The target is a helix-turn-helix domain-containing protein.

Target sequence: MDKERLEIPVWEKMNLTVEEAAAYSNIGIRTLQDKLREPGCPFVIKIGNRKLVKRKAFEKYIEQNIRL

Starting antibody Fv, with heavy (H:) and light (L:) chains each numbered sequentially: VH: EVQLLESGGGLVQPGGSLRLSCAASGFTSDDIIMSWVRQAPGKGLEWVSSINLDLDLAYYADSVKGRFTISRDNSKNTLYLQMNSLRAEDTAVYYCARGFYEEEDPYEVMVVWGQGTTVTVSS VL: QAVLTQPASLSASPGASASLTCTLRSGINVFRQTVYWYQQKPGSPPQYLLRYKLFSPKQQGSGVPSRFSGSKDASANAGILLISGLQSEDEADYYCMIDHVFEDVFGGGTKLTVL

A model of the two together, with the target as the first chain:
């Protein structure tokens, strides 16, 4: 089925799925899942029952923890 | 005590198919990650496939993509590996491995291992 | 290039310490990976030892003796498994593993001999 949809590159999206965030950062998907559930995680956002990654906050967090 | 028991291994010709099963018994947690890992004779461990129940996704090593399918039954007590188009290099002991859910650490992987089932692919 | 590189063998005396390394390929930062360690004795399945989480201190599996510990070495881009007070039963194969994007990747394993 050829349907029109908005394709936004990962680096332009405001929120990423955990899968997109893993591919974007080269961090393991399970490692990210674990981080997203930590209290006070600065880059998690819940929409309904789903957890998403706030891309800009995620990038800032990674830059601040460069020795990661 | 949680125990894992693999079955379904055997001798098969190249191009053949097998379905491996992994049954869990004893007290089981709501583990999220279920995996298959194999070990060829005299070789190291090789990850084959995992299912991530939290994301409802399955992942495969490049060496098995398109040939193997990981699945589970509705009860979540049995994990399967459907292996098609088998090759000699698929000869290995196949281990079922599962995480163990804990509130503090729900995404632990490969904490509990079965004893393995042997798959031999030869003519 | 192998994703994870482990030395094939290592020998140490009883009572001494052994430091097992798991070196990540260039382009994969050890501090951005969760590193898992497994022990395998002949004829047996692997057994989980411990893991070192992303951004977190070492986390050791239940029932693992305190003489087993994990760390990371930034200069070597490596995960480290330290076994102190070596005992004869520590003689085994040791594997590291990481979750890299969507895959789990094992190192080639190190055979530890306790002489």

Every structure here, and every rise, fall or standstill in binding, is computed rather than measured.

In round 1, carrying L:V101G, the binder is probably weaker than the starting design, our first reference. Glycine removes a branched side chain from CDR-L3 and frees the backbone. Neither design can be placed reliably on the target, so no contact explains the drop.

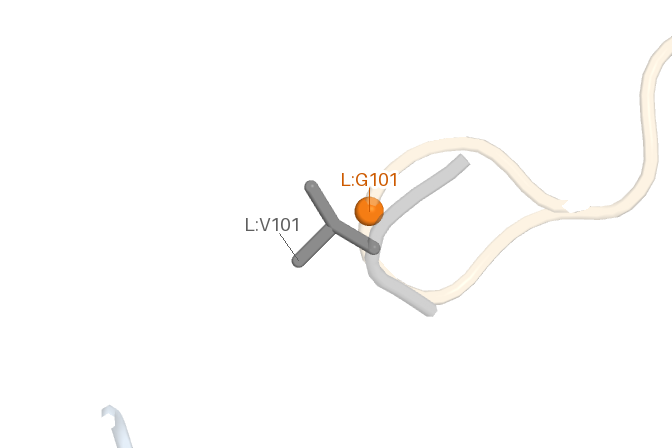
L:V101G, with no target residue nearby; close-ups show old side chains in gray, new ones in orange and target residues in blue. Each close-up shows one of several predicted models, with close polar atoms joined by dashes; the text goes by what most predictions agree on, which may be fewer bonds.

If H:Y59K is tested in round 2, it should come out behind the reference. An aromatic ring in CDR-H2 gives way to a flexible, positively charged side chain, but the binding mode remains uncertain, and so does the cause.

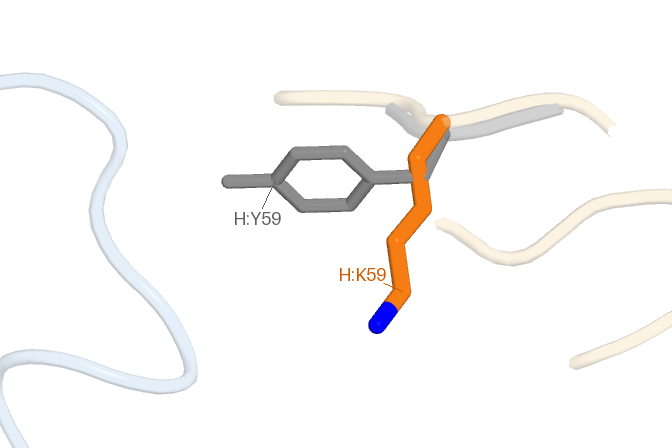
H:Y59K, with no target residue close enough to draw.

The call for round 3, H:D54N with L:H100T, is that predicted binding is down. CDR-H2 loses a negative charge and CDR-L3 an imidazole ring. There is still no dependable complex to interpret, and the starting design stays the reference.

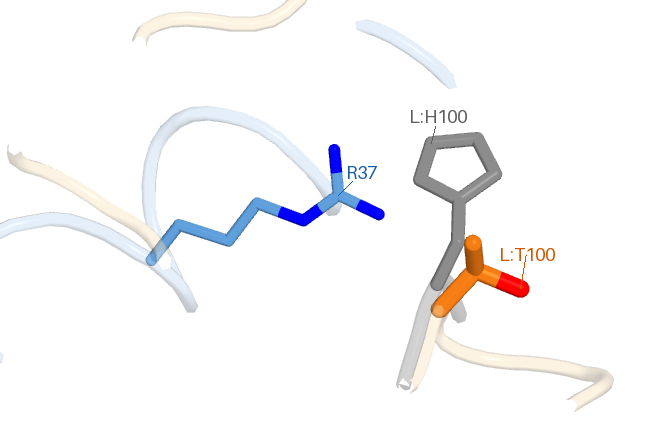
L:H100T with target Arg37, the old binder overlaid on the new pose.

Here is what H:Y107T and L:K53Y do in round 4: they raise predicted affinity. A well-defined complex now appears. In CDR-H3, H:Thr107 hydrogen-bonds to target Asp34 through both backbone and side chain. In CDR-L2, L:Tyr53 rests against target Thr31, Asp34 and Glu38, and hydrogen-bonds to Glu38 and the Lys35 backbone. Both new hydroxyls plausibly suit this acidic stretch of helix, though their contributions cannot be separated. This design becomes the reference.

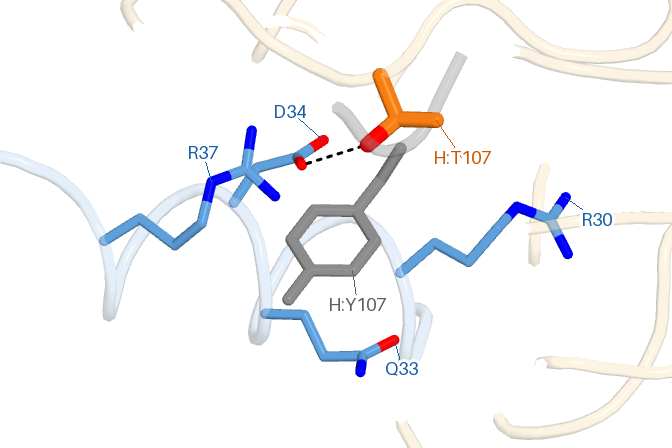
H:Y107T with target Arg30, Gln33, Asp34 and Arg37.

The round 5 variant, H:D54E with H:M110F, is predicted to lose affinity. In the reference, H:Asp54 only grazes target Gln33, and H:Met110 in CDR-H3 has no lasting target contact. With both enlarged, the binding mode becomes uncertain, which such sparse contacts do not explain.

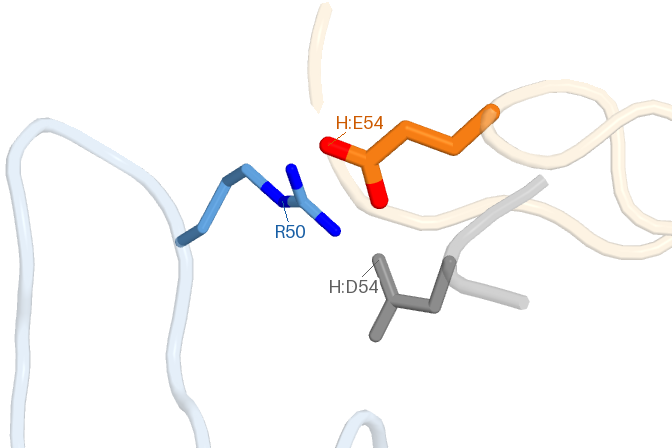
H:D54E with target Arg50, the old binder overlaid on the new pose.

Carrying H:N52S and L:D104W in round 6, the binder is probably far weaker than the reference. Beforehand, H:Asn52 in CDR-H2 hydrogen-bonds to target Gln33, and L:Asp104 in CDR-L3 forms a salt bridge with target Arg30. Afterward, no reliable complex emerges. Replacing the arginine's charge partner with a bulky neutral ring is the likelier cause, though it is not tested alone.

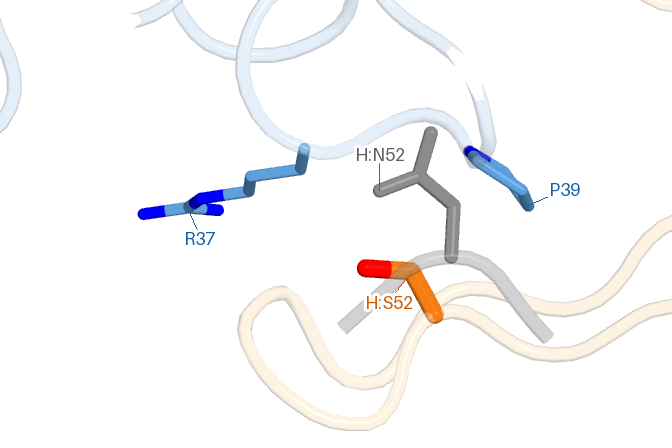
H:N52S with target Arg37 and Pro39, the old binder overlaid on the new pose.

If L:F31Y and L:D99Q are tested in round 7, they should come out far behind the reference. L:Phe31 in CDR-L1 has no stable contact, but L:Asp99 in CDR-L3 lies against target Gly28 and Arg30, hydrogen-bonding to the Arg30 and Thr31 backbone and the Thr31 side chain. Longer, neutral glutamine probably cannot reproduce this arrangement, and the variant has no clear binding mode.

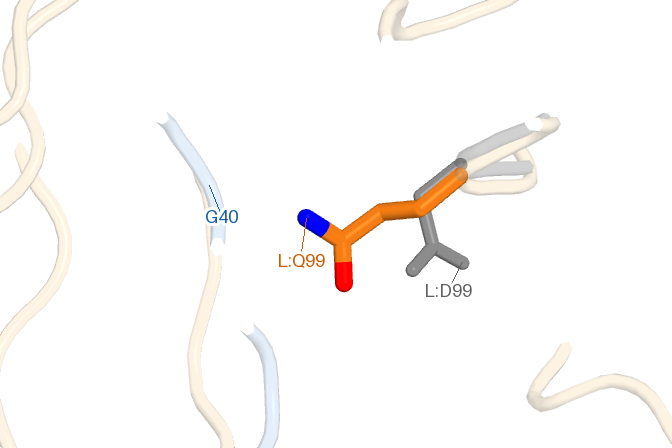
L:D99Q with target Gly40, the old binder overlaid on the new pose.

For H:I33W with L:L54S in round 8, the call is that predicted binding is up. In CDR-H1, H:Trp33 lies against target Arg30 as isoleucine did, offering an aromatic face that generally suits arginine. In CDR-L2, L:Ser54 gives up leucine's contact with target Thr31.

Elsewhere, H:Ser35 and H:Ser50 gain hydrogen bonds to target Arg30, and H:Tyr101 gains one to target Asp34. H:Asp105 and H:Thr107 lose backbone hydrogen bonds to the target, and H:Pro106 leaves target Asp34. Better enclosure of the arginine may outweigh these losses. Both substitutions are carried forward.

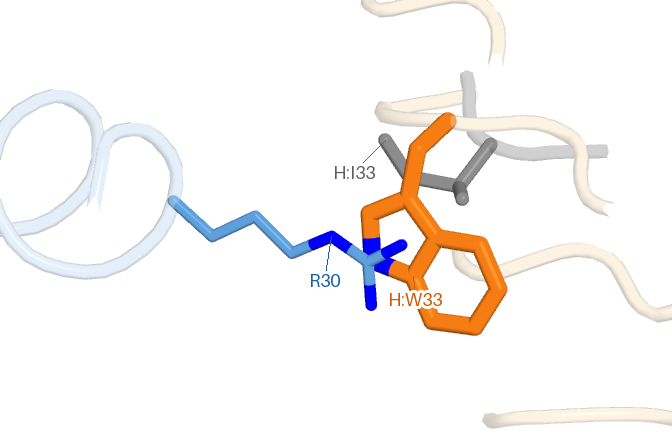
H:I33W with target Arg30.

In round 9, here is what H:L57S does: it raises predicted affinity. Leucine in CDR-H2 presses against target Glu19, whereas serine only brushes it. Taking a greasy group away from a carboxylate may let the charge stay better solvated. Although L:Asp99 loses a backbone hydrogen bond with target Gly28, this is the new reference.

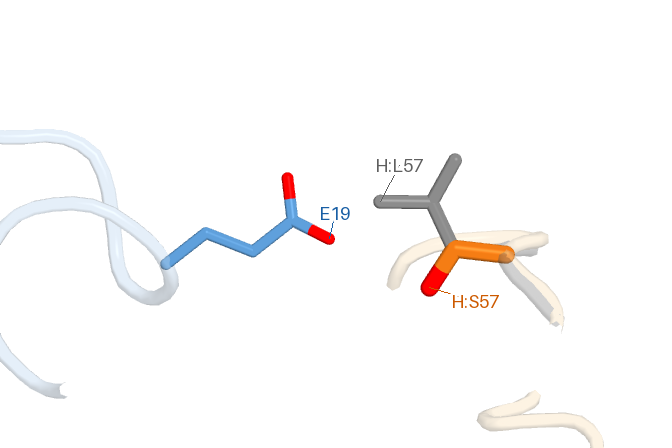
H:L57S with target Glu19.

The round 10 variant, H:M110F with L:V101G, is expected to lose a great deal of affinity. H:Met110 has no lasting target contact, while L:Val101 touches target Ala22 and Asn26 and shares a backbone hydrogen bond with Ile29. The variant cannot be placed reliably. Both substitutions have appeared in earlier setbacks, so either could be responsible.

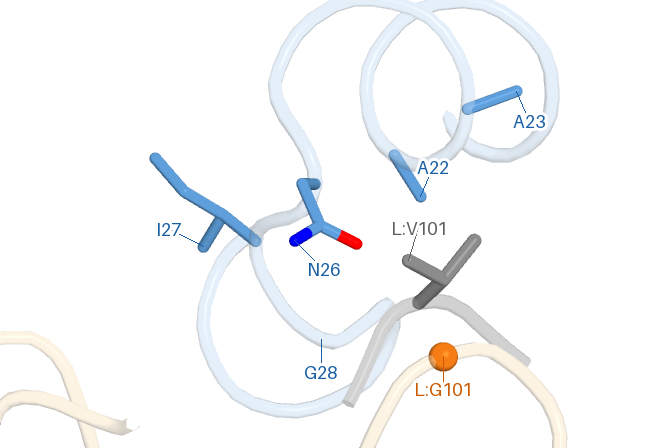
L:V101G with target Ala22, Ala23, Asn26, Ile27 and Gly28.

Carrying H:V109S and L:D104I in round 11, the binder is probably much weaker than the reference. H:Val109 in CDR-H3 only skims target Asp34, whereas L:Asp104 pairs with target Arg30, which isoleucine cannot do. The complex again becomes ill-defined. Together with round 6, this suggests that the salt bridge matters.

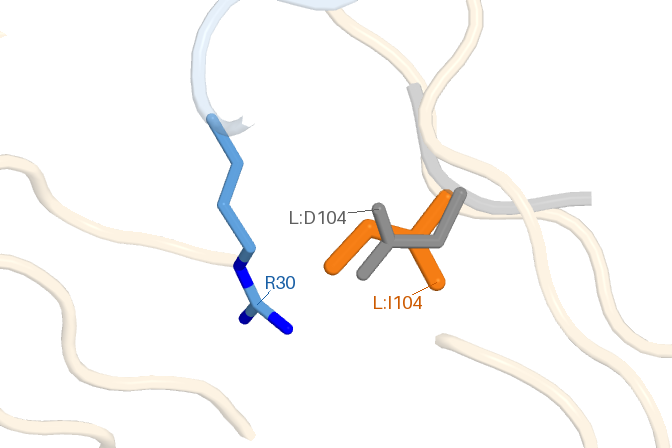
L:D104I with target Arg30.

If L:Q33Y is tested in round 12, it should finish far behind the reference. L:Gln33 in CDR-L1 hydrogen-bonds to the backbone of target Asn26, and with tyrosine no dependable complex remains. A rigid ring probably cannot fit where the slim, flexible amide reaches.

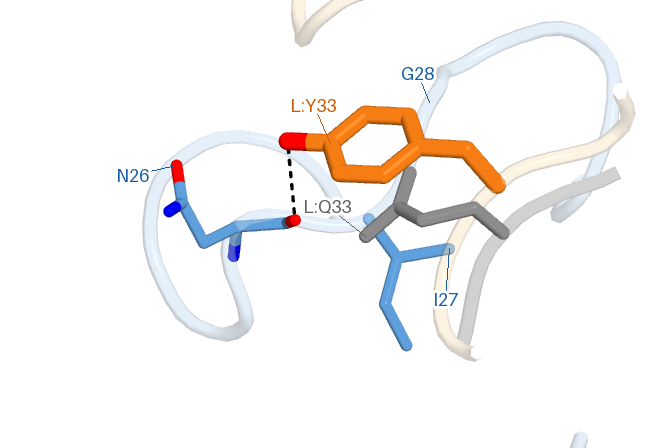
L:Q33Y with target Asn26, Ile27 and Gly28.

Here is the call for H:N52D with H:G99D in round 13: predicted binding is up. H:Asp52 keeps the hydrogen bond to target Gln33. In CDR-H3, where glycine made no stable contact, H:Asp99 adds a salt bridge to target Arg30, and H:Trp33 now also reaches target Ile29. The new charge pair is an appealing explanation, though it is not isolated. Both substitutions join the reference.

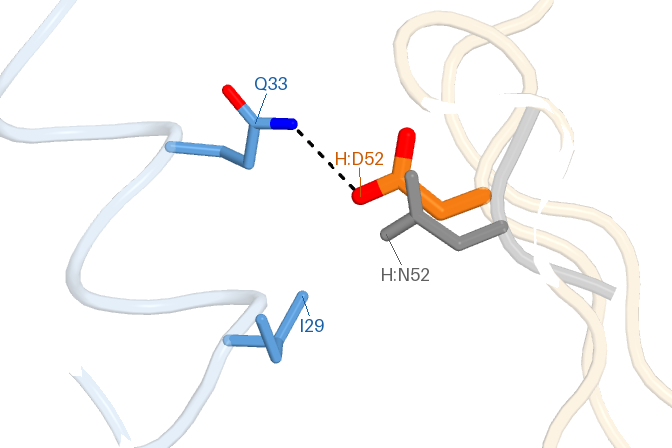
H:N52D with target Ile29 and Gln33.

The round 14 variant, H:D52S with L:H100Y, roughly keeps its predicted affinity. H:Ser52 still hydrogen-bonds to target Gln33, and L:Tyr100 lies against target Asn26 as histidine did. Each replacement seems to do its predecessor's job, and the reference is unchanged.

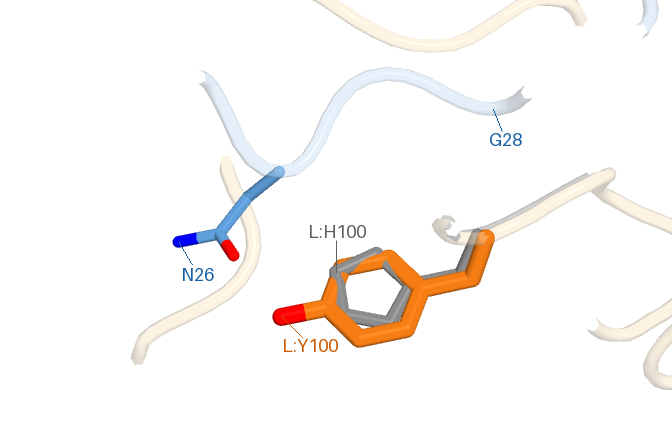
L:H100Y with target Asn26 and Gly28.

Carrying L:R32L and L:V101G in round 15, the binder is probably stronger than the reference. In CDR-L1, L:Arg32 touched target Ile27 and hydrogen-bonded to the Ser25 backbone; leucine instead nestles against target Ile27, Asn65 and Ile66, a largely nonpolar patch. L:Gly101 sheds valine's packing but keeps the backbone bond with target Ile29 and adds one with Asn26.

Elsewhere, H:Leu55 meets target Glu19, L:Asn29 meets target Ile66, and L:Tyr53 hydrogen-bonds to target Tyr61, while L:Gln33 loses its bond to target Asn26. Glycine may allow a closer backbone fit, but rounds 1 and 10 suggest that any benefit depends on its surroundings. The pair is carried forward.

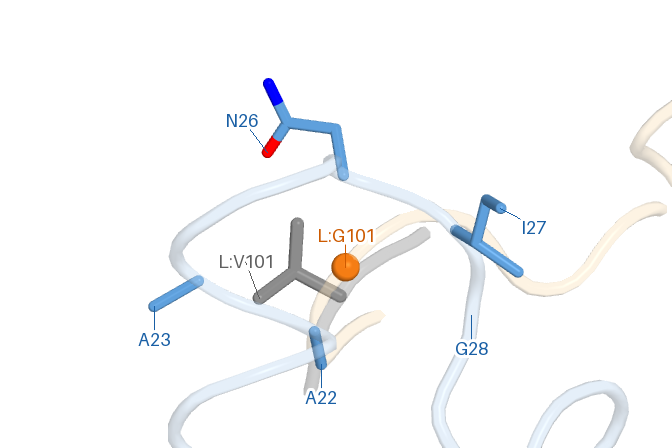
L:V101G beside target Ala22, Ala23, Asn26, Ile27 and Gly28.

If L:G101W and L:F102N are tested in round 16, they should come out far behind the reference. L:Trp101 keeps the backbone bonds and touches target Ala22 and Ala23. However, L:Phe102 covered target Glu19, Ala22, Ala23 and Ile29, and asparagine only grazes Ile29. L:Asn29 and L:Leu32 also lose contact with target Ile66 and Asn65, respectively. Lost aromatic cover and added bulk next door may both contribute.

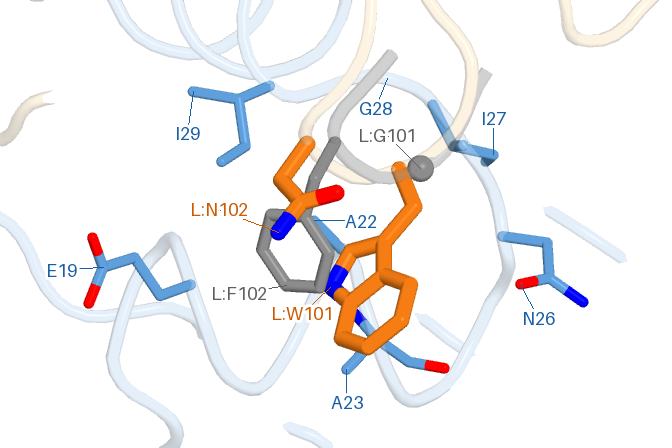
L:G101W and L:F102N with target residues including Glu19, Ala22, Ala23, Asn26 and Ile29.

Here is what H:D54T and L:N29W do in round 17: they sharply lower predicted affinity. H:Thr54 loses aspartate's faint contact with target Gln33, while L:Trp29 in CDR-L1 sits against target Ile66 as asparagine did. These small contact changes do not account for so large a drop.

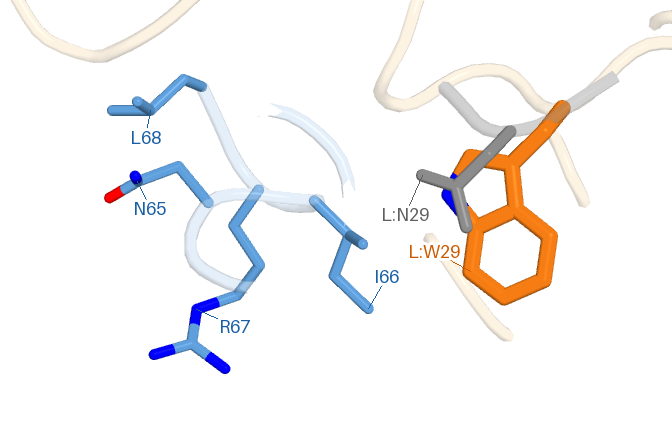
L:N29W with target Asn65, Ile66, Arg67 and Leu68.

The H:D52T variant of round 18 is predicted to lose affinity. Threonine fails to hold target Gln33, which asparagine, aspartate and serine can all hydrogen-bond from this position, perhaps because its branching misdirects the hydroxyl. H:Leu55 also leaves target Glu19, and L:Tyr53 trades target Thr31 and Tyr61 for Asp34. The reference stands.

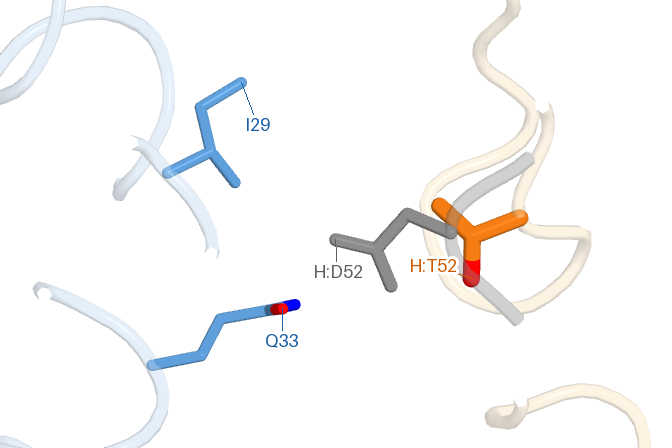
H:D52T with target Ile29 and Gln33.

The best design is therefore that of round 15, predicted to bind far better than the start, with a confidently modelled interface. It carries H:I33W, H:N52D, H:L57S, H:G99D, H:Y107T, L:R32L, L:K53Y, L:L54S and L:V101G.

Final sequence: VH: EVQLLESGGGLVQPGGSLRLSCAASGFTSDDIWMSWVRQAPGKGLEWVSSIDLDLDSAYYADSVKGRFTISRDNSKNTLYLQMNSLRAEDTAVYYCARDFYEEEDPTEVMVVWGQGTTVTVSS VL: QAVLTQPASLSASPGASASLTCTLRSGINVFLQTVYWYQQKPGSPPQYLLRYYSFSPKQQGSGVPSRFSGSKDASANAGILLISGLQSEDEADYYCMIDHGFEDVFGGGTKLTVL

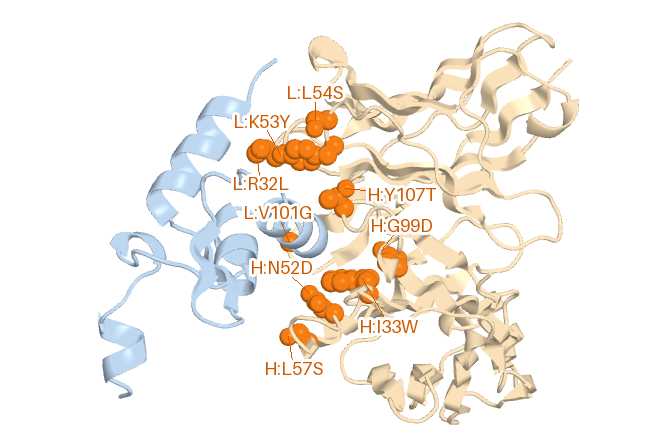
The final complex, with the target pale blue, the binder pale orange and side chains that differ from the start as orange spheres.

The predictions favor a binder that surrounds target Arg30, with carboxylates at H:Asp99 and L:Asp104, an aromatic face at H:Trp33 and a hydroxyl at H:Ser35, while the short acid L:Asp99 holds the backbone of target Arg30 and Thr31. Along that helix, target Gln33 prefers a small polar partner such as H:Asp52 or serine, target Asp34 pairs with framework L:Arg51, and target Arg37 meets H:Tyr101. L:Tyr53 spans target Thr31, Lys35 and Tyr61.

They also favor nonpolar cover, from L:Phe102 over target Ala22, Ala23 and Ile29, and from L:Leu32 against target Ile27 and Ile66. Alongside that leucine, L:Gly101 binds through its backbone alone. Target Glu19 takes hydroxyls from H:Ser57 and H:Tyr59.

The predictions argue against threonine in place of H:Asp52, tyrosine in place of L:Gln33 and, in the starting design, lysine in place of H:Tyr59. With less certainty, since these changes come in pairs, they discourage removing the charge of L:Asp99 or L:Asp104, removing the ring of L:Phe102, replacing H:Asp54, or putting large aromatics in place of H:Met110, L:Asn29 or L:Gly101.